Q: The chemical problem at this site is charge. The target, an Hpt domain-containing protein from Sulfurimonas, shows the antibody a cluster of acids (D9, D12, E13, D15, D17 and D20) interrupted by greasy side chains such as L14, F16, I24 and L66, with polar S63, N64 and N68 alongside. How does a binder satisfy so many carboxylates and still bury the greasy patches? Here are the sequences, with each chain numbered straight through from its first residue.
Target: MNYLINLKDIADELDFDVEDVEMIMDSFMEESKSNLKQLKIAVESNDIEQITQSSHAIKGSASNILLNDITSAAKEIEDNTREGNSIDYMGKYIKLEKLLQGLIDEE
Starting binder: VH: EVQLQQSGPELVKPGASVKMSCKASGYIFKYATMNWVKQSHGKSLEWIGRIRLFDDKTFYNQKFKGKATLTVDKSSRTAHMELRSLTSADSALYFCVRREGYSGSLEYYWGQGTTVTVSS VL: DILLTQSPAILSVSPGERVSFSCRASQSISKYLHWYQQRTNGSPRLVIKYASTLVSGIPSRFSGSGSGTDFTLSINSVESEDIADYYCQQSDDRPRTFGGGTKLEIK

Predicted complex (target, then binder):
């Protein structure tokens, strides 16, 4: 995949080669597509427990590769479900989806 | 919170080997690495190498290839550095340095250092 | 290996003065320059990363600037707790290398 973010910054922080980071990013994107699908279904069905679990998974994998904006967006969803708050979860899902799409050049 | 506890000072003879340890406490970040830094008399700092806890892959500064060997024991959460064929030039303070992340922010944690003295 | 030259070797200033530390790289290292503080008998601690990013928990009187080959660490009002050795370190290429250090003294 062609990434729009600077993989050298992530590689420097993790003390990895850029090639290693690219492999991890590819795996993260595949995993995140699956977790986003589960999150959307959970939001549409108002399954609070599954919203928590899907957002937690995205937060965990994003934080491991230092994707701060995605980590924060997923954390916001997770924290609100754990606190019992009624918020626009579909709107938050859409924001998270856009952040993930913003990582790649789809050309 | 991550803390790094290094093994105590070593007094050794020329030609011997020494193996020092660095034990991590607290949460282990999935992609954590352990780095090692030498601080020589006169305060100069040199990066020796690092080992990735994820896959045990190492990178060594060419200056330290053949001198230093980095290993990790995941069950005890302890990293080791062995220095071999010691000379007086190896007398120094050796730090382990761990890179950890919480909530997408990476922090650097340094051990207290292990002093190695190679007697003449 | 990328050589980092720090100057001066010793800075001697009065409390409350602004002080600047210089680090010059033997080739362009982009933004991949970091600053460490080491107090007597202490371990180094990171104060500035990526030339200008203040590390969490470091007082806001510390700042960094520069890119390419010429980098500066500044303390805008020196306090007694700032007495230490200061090192620059580059991560643009392996092996990672350190400058020779600048000692900060208070008159």

A: The starting binder answers mostly with basic residues. In VH, R50 pairs with D15, while R52 and K57 pair with D20. In VL, K31 pairs with D9, K49 with E13, R94 with D15 and D17, and R96 with D12 and D15. Aromatics cover the rest: VH F29 lies on L14 and N64, and VH Y31 on F16, I24 and N64. All of this is computed: the structures are models, and each verdict on binding comes from a score given to a predicted interface, not from an experiment.

Q: Take the start as the incumbent. My supervisor wants this one checked: is the VH G104N mutant a better binder?

A: No, the two are predicted to be on par, so the incumbent stays. G104 is in CDR-H3, where its backbone hydrogen-bonds to target N68. In the mutant, N104 has no steady contact with the target. The lost bond seems to matter little to the prediction, perhaps because it is a single polar contact at an interface dominated by charge.

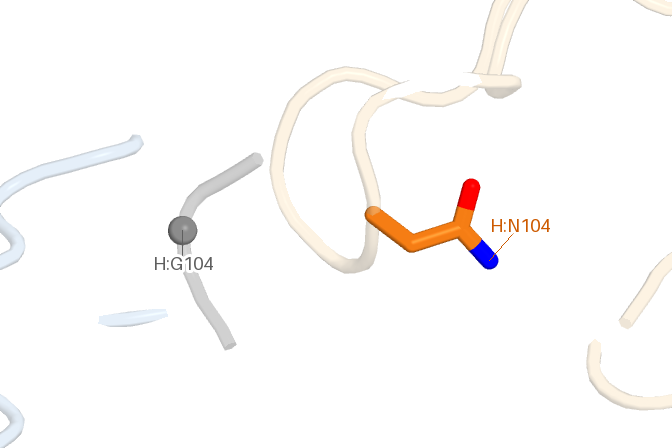
Close-up of VH G104N, with the old side chain in gray and the new one in orange (target residues, where close enough to be drawn, are blue). Each close-up shows one of several predicted models, with close polar atoms joined by dashes; the text follows the consensus of the predictions, so the two can differ.

Q: Briefly, then: VH N35R+L106I and binding?

A: The pair is predicted to improve it, and this mutant becomes the incumbent. N35, in CDR-H1, hardly reaches D15 on the target; R35 lies against D15 and forms a salt bridge with it. L106, in CDR-H3, covers E13 and L66, whereas I106 holds no steady contact in this model. There are other costs: VH R50 gives up its salt bridge with D15, VH R99 its bond to the backbone of D12, and VL Y32 its packing on D12. A new positive charge beside an acid is a reasonable explanation for the gain, but the substitutions came together, so neither can be given the credit.

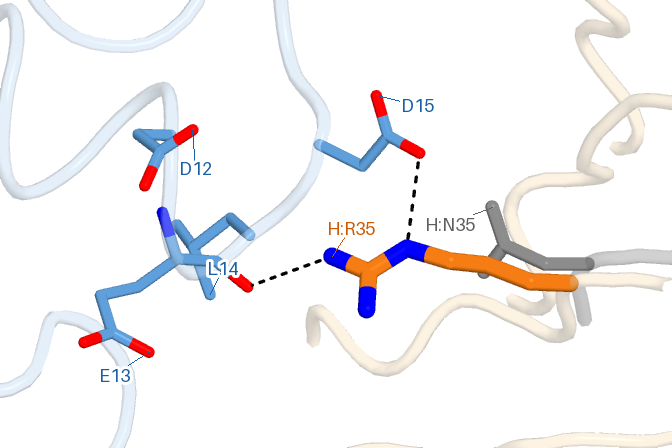
Close-up of VH N35R, with target residues D12, E13, L14 and D15.

Q: Evaluate VH Y102F + VL S91N against that incumbent.

A: It probably underperforms, and by a wide margin, so the incumbent stays. Before the change, VH Y102 in CDR-H3 packs against target T71, and VL S91 in CDR-L3 hydrogen-bonds to D12. Both substitutions look mild: one removes a hydroxyl, the other swaps one small polar side chain for a somewhat larger one. Yet the model cannot place the mutant reliably on the target, so there are no new contacts to explain the drop or to say which change is responsible.

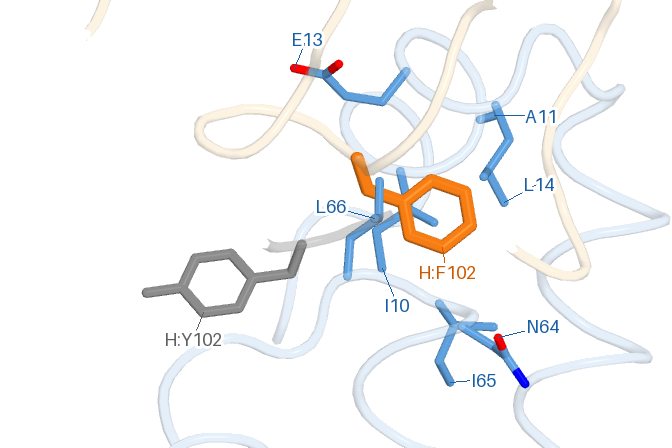
Close-up of VH Y102F, with nearby target residues including E13, L14, I65 and L66.

Q: Which direction does the affinity for the target move with VH R99W?

A: Nowhere, according to the prediction, and the incumbent is kept. In the incumbent, R99 in CDR-H3 forms a salt bridge with E13 and also packs on E13 and L66. W99 gives up that charge pairing, but its side chain hydrogen-bonds to the backbone of E13 and packs on E13 and L14. VH Y31 loses its contact with I65. The likeliest reading is an even trade, with a broad aromatic surface making up for the missing charge.

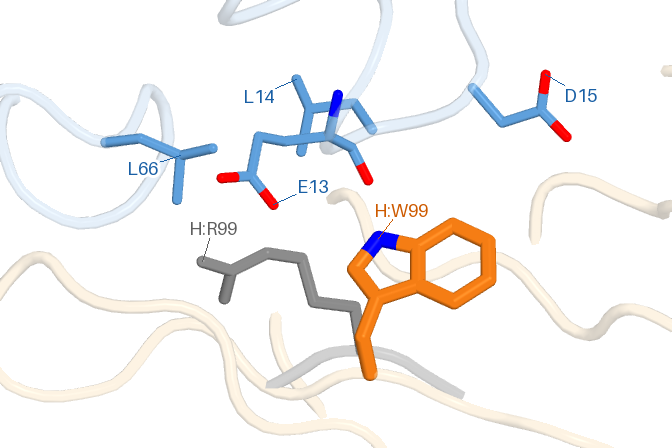
Close-up of VH R99W, with target residues E13, L14, D15 and L66.

Q: Is the binding of the binder to the target lower or higher after VH G101F+Y108F?

A: Lower, by prediction, so the incumbent carries on. Both positions are in CDR-H3. G101 hardly meets the target, while F101 packs on L66, a sensible greasy pairing. Y108 starts with a hydrogen bond to E13, and F108, without the hydroxyl, has no steady contact. Losing that polar contact may outweigh the new greasy one, though a bulky ring at 101 could also do harm, and this mutant doesn't separate the two.

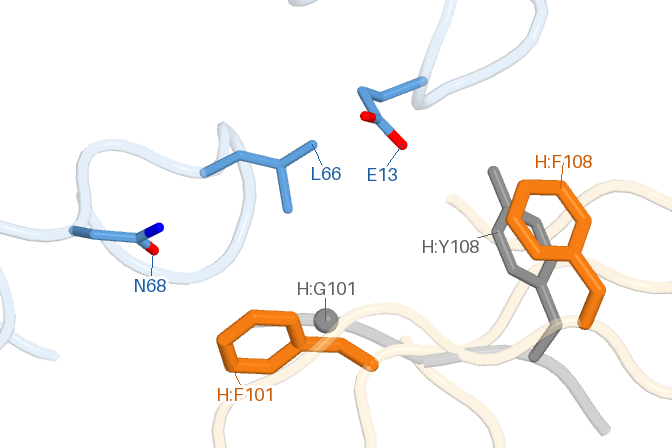
Close-up of VH G101F+Y108F, with target residues E13, L66 and N68.

Q: Back to position 99, and the same check for my supervisor: is the VH R99G mutant a better binder than the incumbent?

A: Yes, it is predicted to be the better binder, and it becomes the incumbent. The contacts alone would not suggest this. R99 has its salt bridge with E13 and its packing on E13 and L66; G99 has no side chain and touches nothing steadily. VL Y50 also loses a hydrogen bond to E13. No gained contact accounts for the improvement, so the reason stays open.

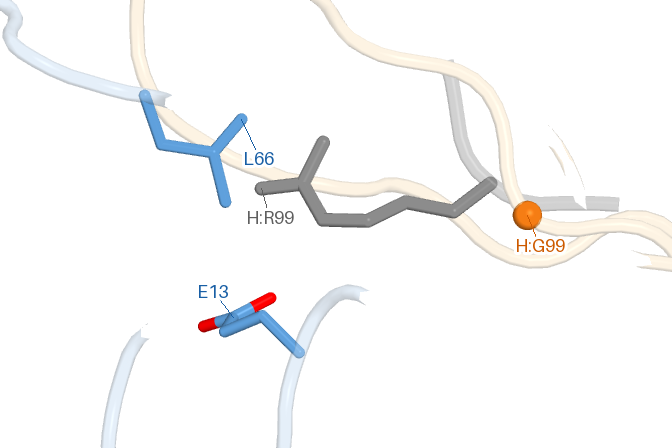
Close-up of VH R99G, with target residues E13 and L66.

Q: Briefly: VH R52K and binding?

A: No effect is predicted, and the incumbent stays. R52, in CDR-H2, packs on F16 and forms a salt bridge with D20, and K52 does both as well. VH K57 loses its salt bridges with D17 and D20 in this model, yet the verdict hardly moves. Keeping a long, positively charged side chain at 52 is probably what preserves the binding.

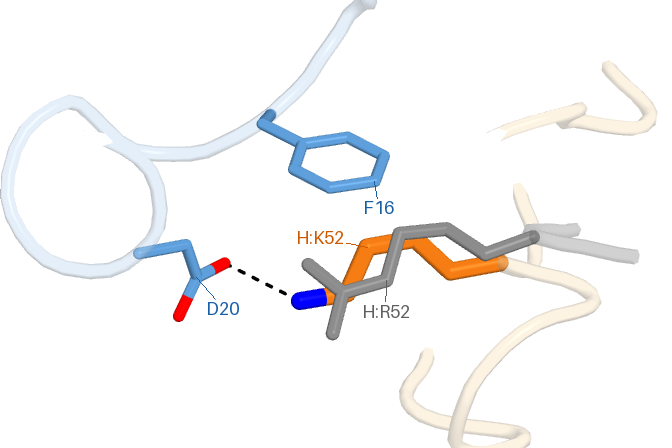
Close-up of VH R52K, with target residues F16 and D20.

Q: Now evaluate VH R52L + VL Y32F against the incumbent.

A: It probably underperforms, and badly, so the incumbent is retained. R52 starts with the F16 and D20 contacts just described. VL Y32, in CDR-L1, packs on K8 and hydrogen-bonds to D9. Leucine cannot pair with D20, and phenylalanine has no hydroxyl to offer D9, so each change removes polar chemistry facing an acid. That may be the reason, but the mutant has no trustworthy pose, and the two losses cannot be told apart.

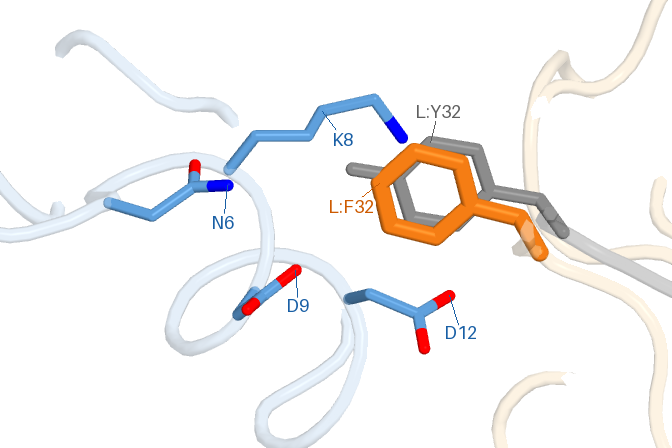
Close-up of VL Y32F, with target residues N6, K8, D9 and D12.

Q: Which direction does the affinity move with VH R35Y?

A: Downward, and the predicted drop is large; the incumbent keeps R35. Y35 still packs on D15 but cannot form the salt bridge that R35 makes there. Some contacts appear: VH T33 bonds to the backbone of L14, VH R50 pairs with D15, and VL Y50 bonds to E13. Others go: T33 leaves F16, and VH K57 loses D17 and D20. Since this is a single substitution, the loss can be tied to position 35, and the missing positive charge is the likely cause.

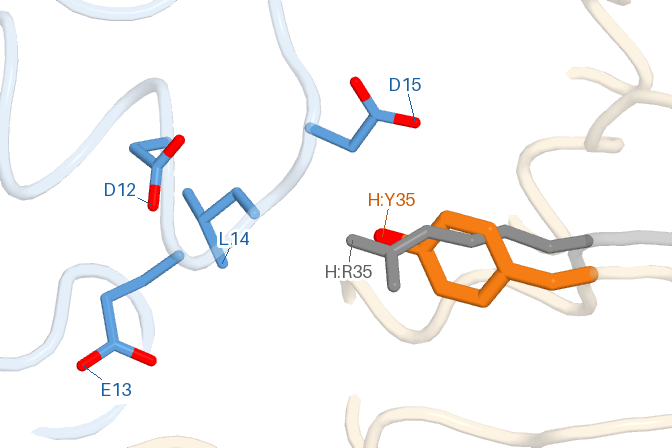
Close-up of VH R35Y, with target residues D12, E13, L14 and D15.

Q: Is binding lower or higher after VH G101N+Y102I?

A: Higher, by prediction, and this mutant is the new incumbent. Neither G101 nor Y102 has a steady contact in the previous incumbent. N101 now reaches the backbone of S63 with a side-chain hydrogen bond, while I102 still touches nothing steadily. Elsewhere, the backbone of VH G104 bonds to N68, and VL R94 loses its bond to the backbone of D15. The polar N101 side chain meeting a polar stretch of the target is a plausible source of the gain, but I102 arrived with it and its share is unknown.

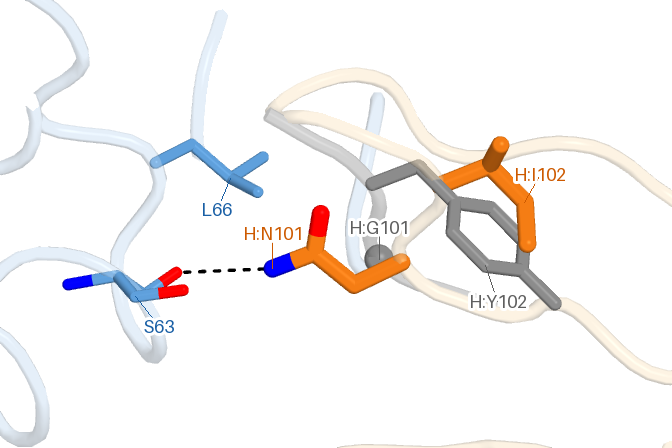
Close-up of VH G101N+Y102I, with target residues S63 and L66.

Q: My supervisor's question again, for VH F29Y: is this mutant a better binder than the incumbent?

A: No, they are predicted to be on par, and the incumbent stays. F29, in CDR-H1, packs on L14 and N64. Y29 keeps both contacts and adds a hydrogen bond to the backbone of N64. Around it, VH Y31 picks up L14 and drops I65, and VL R94 regains its bond to the backbone of D15. The aromatic ring is common to both versions and probably does most of the work here.

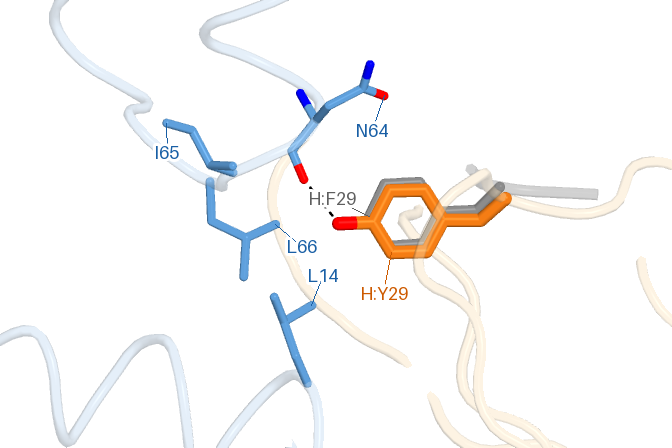
Close-up of VH F29Y, with target residues L14, N64, I65 and L66.

Q: Briefly: VH D56G and binding?

A: No effect is predicted, so the incumbent is unchanged. D56 is in CDR-H2 but has no steady contact with the target, and neither does G56. The one recorded difference is that VL Y32 no longer packs on D12. With no direct contact at 56 to lose, a flat result is unsurprising.

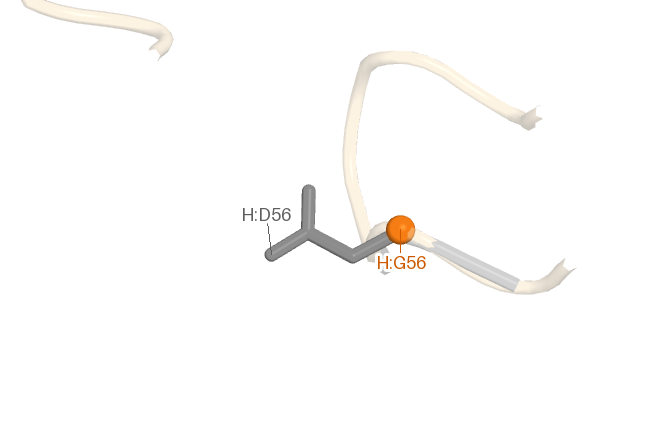
Close-up of VH D56G, with no target residue near enough to be drawn.

Q: Evaluate VL V55A against the incumbent.

A: It probably matches it, and the incumbent stays. V55 belongs to CDR-L2 but does not steadily touch the target, and A55 doesn't either. Trimming a side chain that sits away from the interface would be expected to change little.

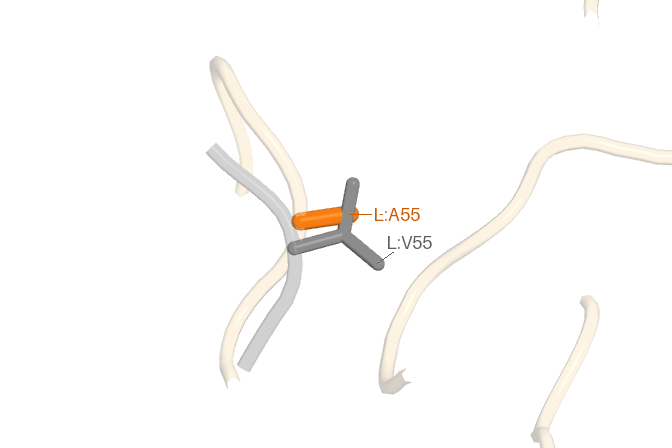
Close-up of VL V55A, with no target residue near enough to be drawn.

Q: Which direction does the affinity move with VH N101G + VL V55A?

A: Downward, by prediction, and the incumbent keeps both N101 and V55. G101 loses the hydrogen bond to the backbone of S63, while position 55 is out of contact before and after. V55A alone left the prediction level against this same incumbent, so the loss most likely comes from N101G. That supports N101 as a useful polar contact.

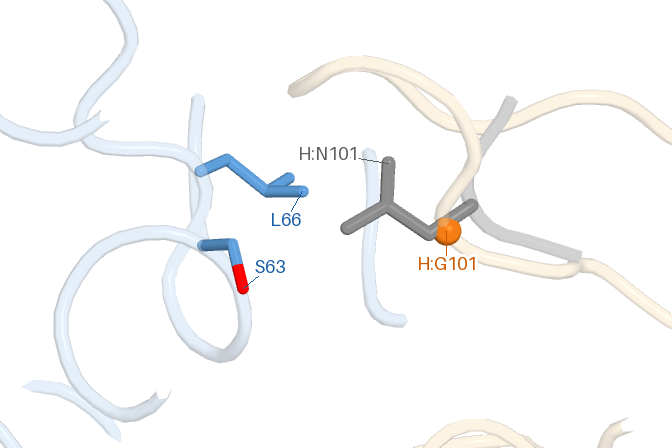
Close-up of VH N101G, with target residues S63 and L66.

Q: Is binding lower or higher after VH F29Y + VL V55A?

A: Neither; it is predicted to be essentially the same, and the incumbent stands. Y29 again packs on L14 and N64 and bonds to the backbone of N64, VH Y31 gains L14, and A55 touches nothing. Each substitution was neutral alone, and together they remain so.

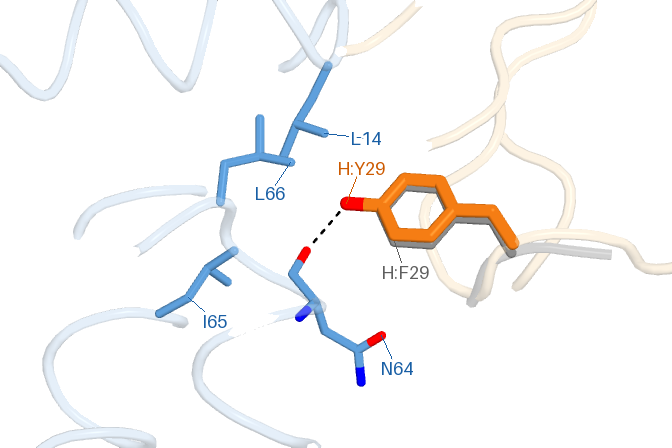
Close-up of VH F29Y, with target residues L14, N64, I65 and L66.

Q: Which design is the overall best, then, and what does it look like?

A: It is the mutant carrying VH N35R, L106I, R99G, G101N and Y102I, predicted to bind far better than the start. Its modelled interface is held with moderate confidence, and whether it truly binds is unknown. In this final model I106 does pack, on E13, L14 and L66.
Final binder: VH: EVQLQQSGPELVKPGASVKMSCKASGYIFKYATMRWVKQSHGKSLEWIGRIRLFDDKTFYNQKFKGKATLTVDKSSRTAHMELRSLTSADSALYFCVRGENISGSIEYYWGQGTTVTVSS VL: DILLTQSPAILSVSPGERVSFSCRASQSISKYLHWYQQRTNGSPRLVIKYASTLVSGIPSRFSGSGSGTDFTLSINSVESEDIADYYCQQSDDRPRTFGGGTKLEIK

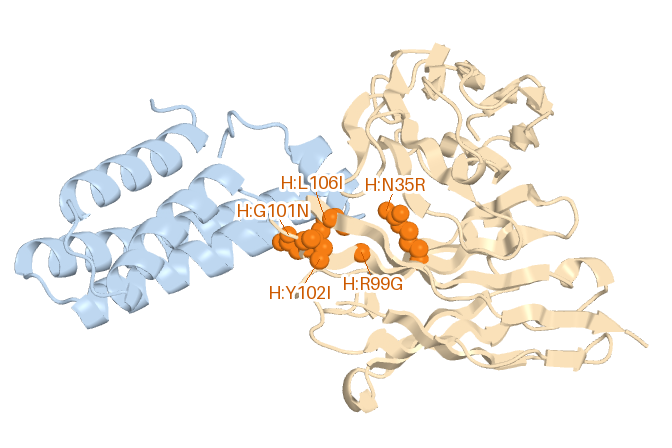
The whole final complex, target pale blue and binder pale orange, with the side chains that differ from the start as orange spheres.

Q: What does this target want from a binder?

A: The predictions favor positive charge placed against the acids. VH 35 is the clearest case: arginine pairs with D15, and tyrosine there costs a great deal. VH 52 accepts arginine or lysine facing D20 and F16; leucine is best avoided, though it was tried only alongside VL Y32F. VH K57 and VL K31, R94 and R96 also face acids, but no substitution tests them.

Charge is not welcome everywhere, however. At VH 99 glycine is favored over arginine, with tryptophan only level with arginine, and the contacts don't say why. At VH 101 a small polar asparagine reaching S63 is favored over glycine; phenylalanine fared poorly, but only in company with Y108F.

VH 29 wants an aromatic ring, with or without the hydroxyl. The hydroxyls of VH Y108 and VL Y32 are worth keeping as a precaution, as is VL S91, since each was changed only in a losing pair. Isoleucine at VH 102 and 106 came in with winning partners, so its own value is unproven. VH 56 and VL 55 tolerate change, and VH 104 did in the starting binder, so they offer little leverage on binding.